The surface that the binder covered was a short stretch of helix, the strand that followed it and a few neighboring loops. It mixed hydrophobic side chains and exposed backbone with charges of both signs. It belonged to a VOC family protein from a Chloroflexota bacterium, possibly just one domain of that protein. Every structure and binding effect described here was computed, and none was measured.

The target had this sequence: MPDTQPVPEGYATITPYLVVTDAPAYLDFLANAFDAVERMRMEMPDGEIGHAEVEIGDSVVMVSDATPPEFPPTIAQMHVYVEDVDSTFVVAVKAGATAVADPEDQPYGDRIARIVDPSGNRWSIATHIEDVDMDELARQMAEGEEG

The starting binder was an antibody Fv: VH: EVQLVESGGGLIQPGGSLRLSCAASGLTLSYYRMSWVRQAPGKGLEWVSVIYAGGVTEYADSVKGRFTISRDNSKNTLYLQMNSLRAEDTAVYYCARLDLEESSWGQGTLVTVSS VL: DIQMTQSPSSLSASVGDRVTITCQASQDIYTILNWYQQKPGKAPKLLIYDADNLQTGVPSRFSGSGSGTDFTFTISSLQPEDIATYYCQQLYRLPFTFGQGTRLEIK

The predicted pose of the binder on its target:
Amino acid sequence: MPDTQPVPEGYATITPYLVVTDAPAYLDFLANAFDAVERMRMEMPDGEIGHAEVEIGDSVVMVSDATPPEFPPTIAQMHVYVEDVDSTFVVAVKAGATAVADPEDQPYGDRIARIVDPSGNRWSIATHIEDVDMDELARQMAEGEEG
Amino acid sequence: EVQLVESGGGLIQPGGSLRLSCAASGLTLSYYRMSWVRQAPGKGLEWVSVIYAGGVTEYADSVKGRFTISRDNSKNTLYLQMNSLRAEDTAVYYCARLDLEESSWGQGTLVTVSS
Amino acid sequence: DIQMTQSPSSLSASVGDRVTITCQASQDIYTILNWYQQKPGKAPKLLIYDADNLQTGVPSRFSGSGSGTDFTFTISSLQPEDIATYYCQQLYRLPFTFGQGTRLEIK
Repeated sequence: MPDTQPVPEGYATITPYLVVTDAPAYLDFLANAFDAVERMRMEMPDGEIGHAEVEIGDSVVMVSDATPPEFPPTIAQMHVYVEDVDSTFVVAVKAGATAVADPEDQPYGDRIARIVDPSGNRWSIATHIEDVDMDELARQMAEGEEG
Repeated sequence: EVQLVESGGGLIQPGGSLRLSCAASGLTLSYYRMSWVRQAPGKGLEWVSVIYAGGVTEYADSVKGRFTISRDNSKNTLYLQMNSLRAEDTAVYYCARLDLEESSWGQGTLVTVSS
Repeated sequence: DIQMTQSPSSLSASVGDRVTITCQASQDIYTILNWYQQKPGKAPKLLIYDADNLQTGVPSRFSGSGSGTDFTFTISSLQPEDIATYYCQQLYRLPFTFGQGTRLEIK
């Protein structure tokens, strides 16, 4: 008989769980902004989302409707790597996000934009554009501060 | 029909405080990011503050540290607490839903800051 | 902050005229721009969203175009009820800045 795995197949050890107001609309935002593909959705009799899961690239994100006071909306800070930050950023803003920082190259080799999504969760959206030696960068930054 | 009704405006001296309210019907405030927008007499529109659906808040630099946006979901009411008021805060204050494809506005409440 | 510059500040035109108002953003805002109509003593009303989409219930004589930094609002045939101040607003990033407004009058 197959062994039961402690981390089930198709999941990572850590999975973000976002609790939001109006989870159906938030799932639409994730689909539109990040090409999230819905894996499952469990609706309660009143139409609220008890549990939902989407895939963004190789990662699973869990979503549910807030049920205060027991389960208030969460505030998350998410970092997502995408193929093209410039296009994803625009799509996210048109899908209802607010731009915080335009796409810009960083000294650590990522091109990064920042948004706030319709629920108020913060996202950094990045494309890795250069492999940088982080120890060398840290030394250079320390020498610059001394100068 | 969406209705947003502001109240709490009035005449106040510089350094004073006021709390504005915005009662909503036909729209559940906790589902949307909600803003305050002001308009000085005879002048243009100025965005003041936003509260996101999840409760995160942001402010224009001109009011940051003095104004606080908040929401009471059980009363479906948006608030703007205004402290340390200045003459340049004199305006009609609108509560508004400002989304790319939708907007809803109240009719505004006048705040006059004068000695 | 993103500055929104409208032109002209005021405009006088006859009934039936084509009216054009422009809005320039100080940086690229893609198409994330709305146009509002405000009549005296009233709240603003959304007419055009996302640069070129007509809001439900808005007459087809209103239109918008543009992307990036340069945007245009047009009334194809001015009607008496179109007398108002018109504002553009970017919703791209905080603060959500408005243009200074264009006051439209009938000659």

HC and LC mark the antibody's heavy and light chains, each numbered sequentially rather than by an antibody scheme. Residues without either label belong to the target. A script chose the mutations and made each variant from the running best, which at first was the starting design.

We began with LC D50I, in CDR-L2, where the aspartate had formed a salt bridge with Lys94 on the target's helix. Predicted binding was much weaker, and the mutation was dropped. No reliable pose emerged, so there were no new contacts to inspect. Isoleucine probably left the lysine's positive charge facing hydrocarbon where it had once had an acidic partner.

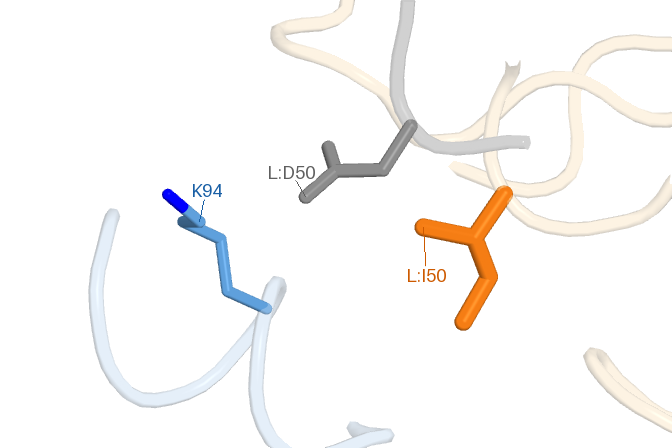
LC D50I is shown beside Lys94, with the old side chain in gray, the new one in orange and the target in blue. In every panel, a dashed line is a polar contact in that particular model; only those that persist from model to model count as bonds in the text.

Across the interface, HC Y31L replaced a CDR-H1 tyrosine that had rested against Thr21 and Asp22 in a target loop. This variant ranked far worse than the running best. Its placement on the target was uncertain. One plausible reading is that leucine, with no polar group, was a poor neighbor for a threonine and an aspartate.

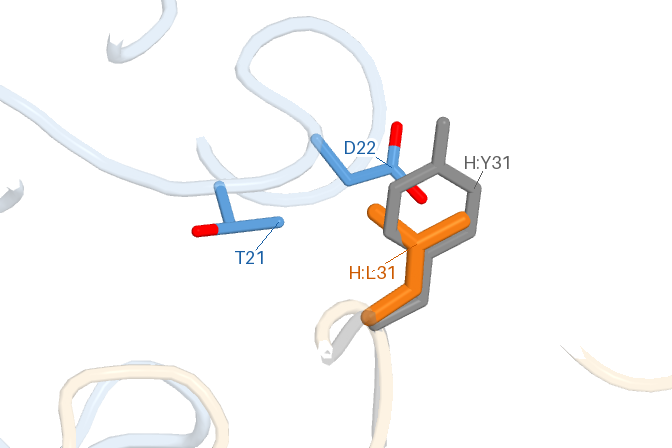
HC Y31L, laid onto the earlier design's pose, appears with Thr21 and Asp22.

HC E58S changed the CDR-H2 glutamate that had paired with Arg122. The result was far weaker predicted binding, with no dependable arrangement of the complex. Serine is short and uncharged, so the starting design may have relied on that salt bridge to hold its position.

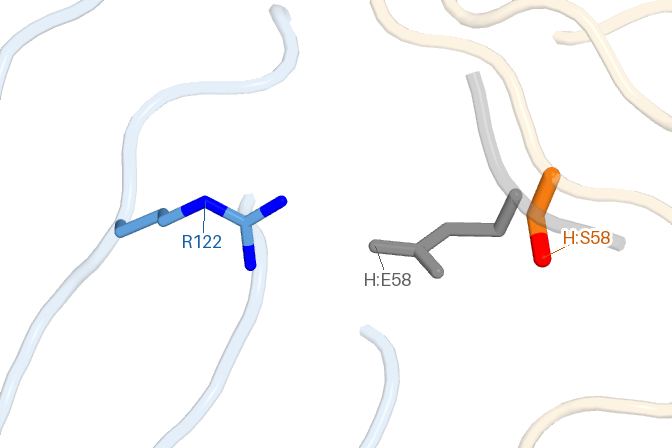
HC E58S is drawn with Arg122.

In CDR-L1, LC I32R put arginine in place of an isoleucine that had lain against Val93 and Lys94. It ranked much worse, and the antibody could not be positioned with confidence. The likely trouble was a long, positive side chain crowded against a valine and another positive residue.

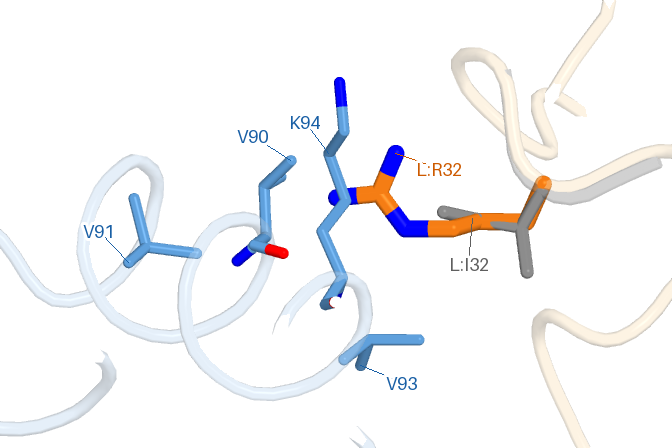
LC I32R is overlaid on the earlier design's pose near Val90, Val91, Val93 and Lys94.

LC R93F moved us to CDR-L3. The arginine had touched Ala99, hydrogen-bonded to the backbone of Val100 and made a salt bridge with Asp102. Predicted binding was weaker, so the arginine stayed. The phenylalanine sat against Ala99 and Val100 but could make neither polar interaction. Hydrophobic contact apparently did not repay that loss.

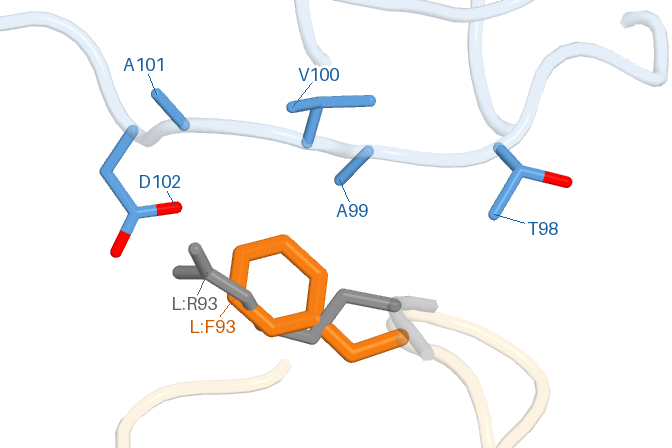
LC R93F is seen along the target segment from Thr98 to Asp102.

With LC Y30G, glycine replaced the CDR-L1 tyrosine that had leaned on Val90 in the helix. The variant ranked far worse and yielded no trustworthy pose. Removing the ring presumably uncovered the valine, and glycine may also have loosened the loop.

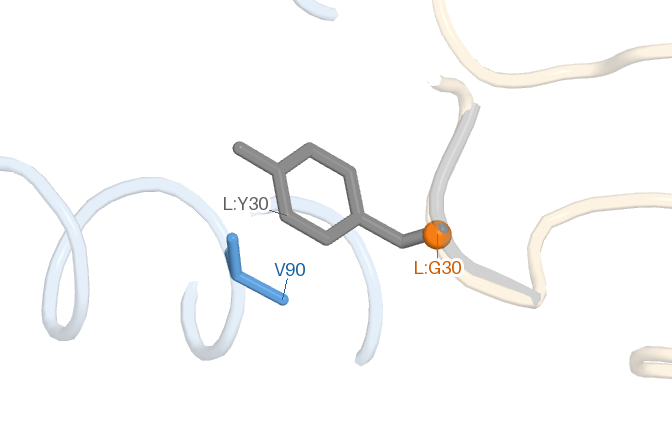
LC Y30G, placed on the earlier design's pose, is shown with Val90.

Next came LC Y92D, in CDR-L3. The tyrosine had contacted Phe89, Ala99 and Asp102, with a hydrogen bond to Asp102 and a backbone-to-backbone hydrogen bond to Ala99. Binding was predicted to be much weaker, and the geometry of the complex was left in doubt. Aspartate would have brought a negative charge close to both a hydrophobic patch and Asp102, a likely mismatch with each.

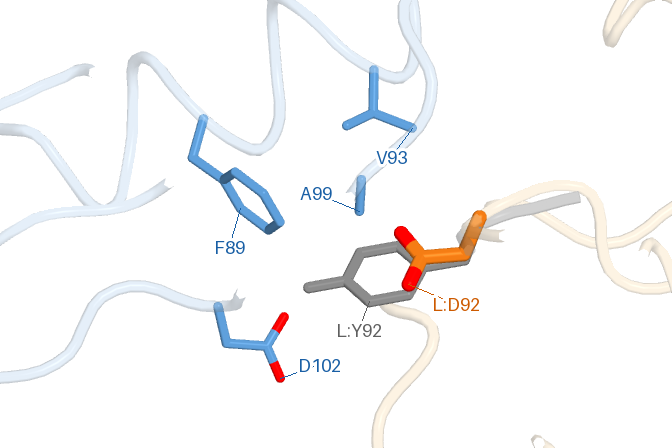
LC Y92D is shown among Phe89, Val93, Ala99 and Asp102.

LC Y92A exchanged the same tyrosine, with the same contacts, for a small nonpolar residue. This also ranked far worse, again without a credible pose. Unwanted charge therefore could not be the only way to upset this position. A methyl group was probably too little to fill the space beside Phe89.

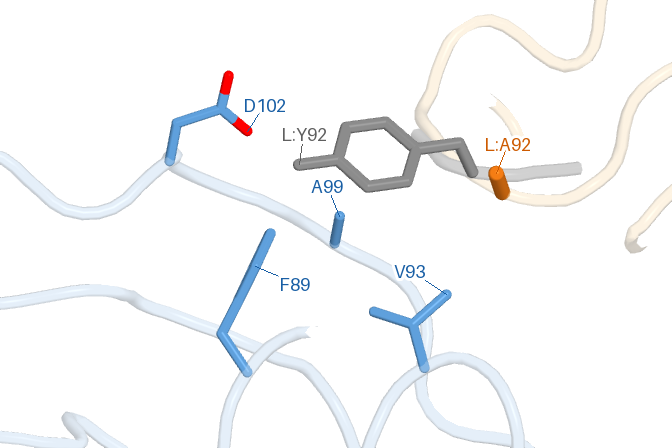
LC Y92A appears with Phe89, Val93, Ala99 and Asp102.

LC Y30E returned to the tyrosine that had covered Val90. Predicted binding came out far weaker, and no clear binding mode was found. Although Lys94 was nearby, glutamate seemed unable to stand in for the ring. Together with the glycine result, this suggested a need for a broad side chain against the helix.

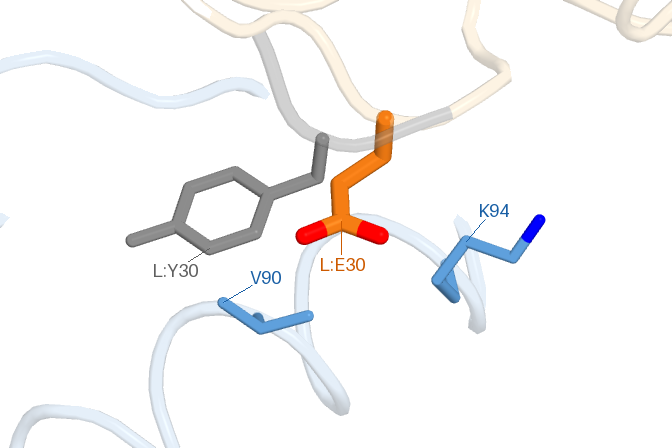
LC Y30E is drawn near Val90 and Lys94.

LC L94F enlarged the CDR-L3 leucine that had touched Thr98 on the strand. The variant ranked much worse, so the starting design remained the running best. The complex was too uncertain to read. The ring may have fitted poorly in these surroundings, but the contacts did not establish a cause.

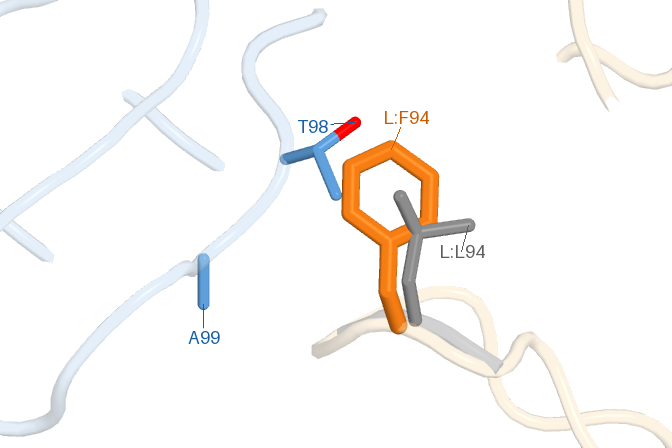
LC L94F is superimposed on the earlier design's pose beside Thr98 and Ala99.

The following variant combined HC Y52P and LC L94Y. HC Tyr52, in CDR-H2, had hydrogen-bonded to Thr98 and touched Val116 and Gly120, while LC Leu94 had also met Thr98. Predicted binding was stronger, and both mutations were carried into a new running best.

The proline made no lasting contact with the target, and the new LC tyrosine lay against Thr98. The backbone hydrogen bond from HC Gly54 shifted from Ser119 to Pro118, and LC Asp50 added close contact with Lys94. Meanwhile HC Arg33 lost its hydrogen bond to Thr98, and HC Val56 left Gly120. Perhaps removing one tyrosine near Thr98 made room for another, which would fit the poor showing of phenylalanine alone, though the new hydroxyl could also have mattered. Neither mutation was tested singly, so neither could take the credit.

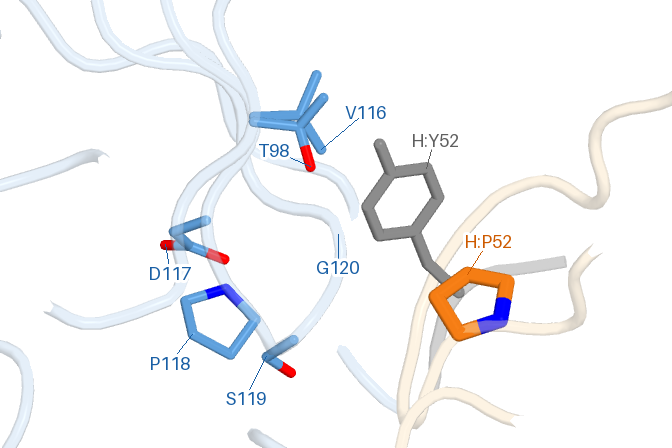
HC Y52P is shown with Thr98 and the segment from Val116 to Gly120.

On that background, LC T31W replaced a CDR-L1 threonine that had hydrogen-bonded to Lys94. It ranked far worse than the running best and was discarded. No pose could be trusted. Tryptophan probably gave up the hydrogen bond while forcing a bulky ring against the helix.

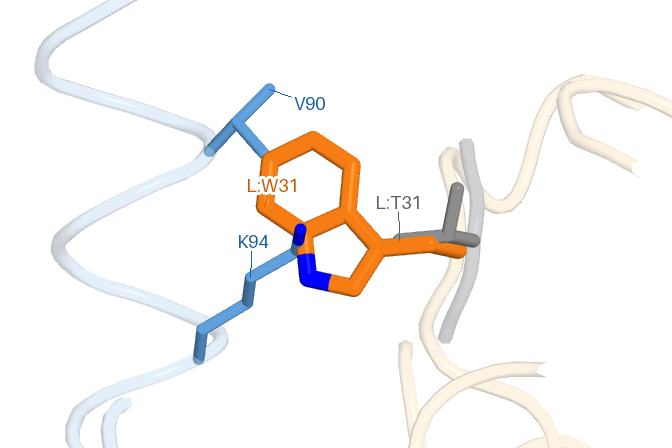
LC T31W, set onto the earlier design's pose, is drawn with Val90 and Lys94.

HC Y31K revisited the CDR-H1 tyrosine, which by then touched only Asp22. The variant ranked better and became the running best. Lysine kept the contact with Asp22, although no salt bridge was seen. A positive, polar side chain plausibly suited this acidic spot in a way that leucine had not, with the caveat that the two were tested on different backgrounds.

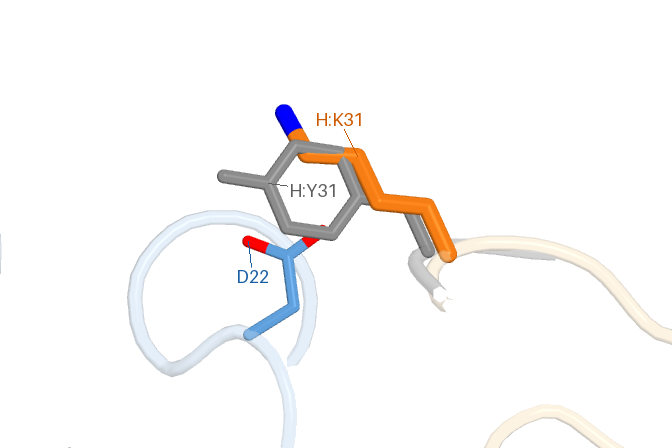
HC Y31K is shown next to Asp22.

Then came LC Y92L. In the running best, this tyrosine touched Phe89 and Ala99, bonded to the Ala99 backbone through its own, and hydrogen-bonded to Asp102. Predicted binding was stronger, and the leucine was kept.

Leucine preserved the backbone bond and the contacts with Phe89 and Ala99, and it also reached Val93. LC Tyr30 took over hydrogen bonding to Asp102 and gained contact with Phe89, while LC Arg93 settled against Ala99. The site thus seemed to want hydrophobic bulk, which aspartate and alanine had lacked on the starting background, and a neighbor could supply the polar bond.

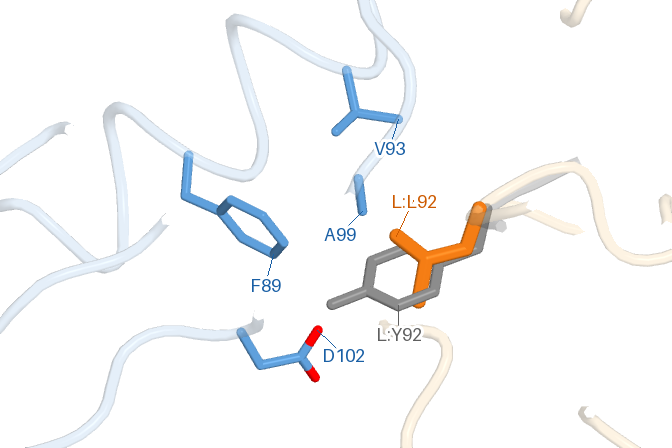
LC Y92L is drawn with Phe89, Val93, Ala99 and Asp102.

LC N53S altered a CDR-L2 asparagine that had made no persistent contact with the target. Predicted binding was essentially unchanged, and the running best was retained. Serine stayed clear of the target too, which probably explained the indifference.

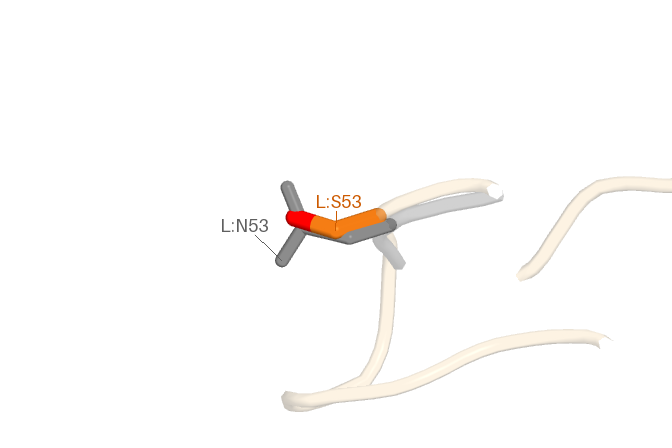
LC N53S is shown with no target residue close enough to draw.

The best design overall carried HC Y31K, HC Y52P, LC Y92L and LC L94Y. It ranked far better than the starting design, and its interface was predicted with confidence. In that complex HC Arg33 again hydrogen-bonded to Thr98, and HC Leu100 of CDR-H3 touched Lys94.

Its sequence was: VH: EVQLVESGGGLIQPGGSLRLSCAASGLTLSKYRMSWVRQAPGKGLEWVSVIPAGGVTEYADSVKGRFTISRDNSKNTLYLQMNSLRAEDTAVYYCARLDLEESSWGQGTLVTVSS VL: DIQMTQSPSSLSASVGDRVTITCQASQDIYTILNWYQQKPGKAPKLLIYDADNLQTGVPSRFSGSGSGTDFTFTISSLQPEDIATYYCQQLLRYPFTFGQGTRLEIK

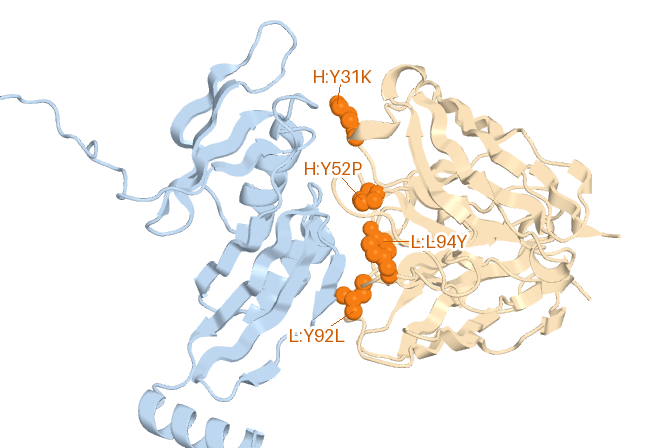
The whole final complex is shown with the target in pale blue, the binder in pale orange and the side chains that differ from the start as orange spheres.

So what did this target want from a binder? The predictions favored hydrophobic cover for Phe89, Val90 and Val93, supplied by a tyrosine at LC 30, an isoleucine at LC 32 and a leucine at LC 92. They favored polar partners for the nearby charges: an aspartate at LC 50 and a small hydrogen-bonding threonine at LC 31 for Lys94, and an arginine at LC 93 for Asp102, aided by LC Tyr30. Backbone hydrogen bonds from LC Leu92 to Ala99 and from HC Gly54 to Pro118 completed that framework.

At the edges, the predictions preferred lysine at HC 31 beside Asp22, and tyrosine at LC 94 against Thr98 when paired with proline at HC 52. The glutamate at HC 58 looked worth keeping, though its bridge to Arg122 was absent from the final interface. The predictions argued against stripping a charged residue of its partner, putting charge or very small side chains on the hydrophobic patch, and crowding Lys94 with a large ring or another positive charge.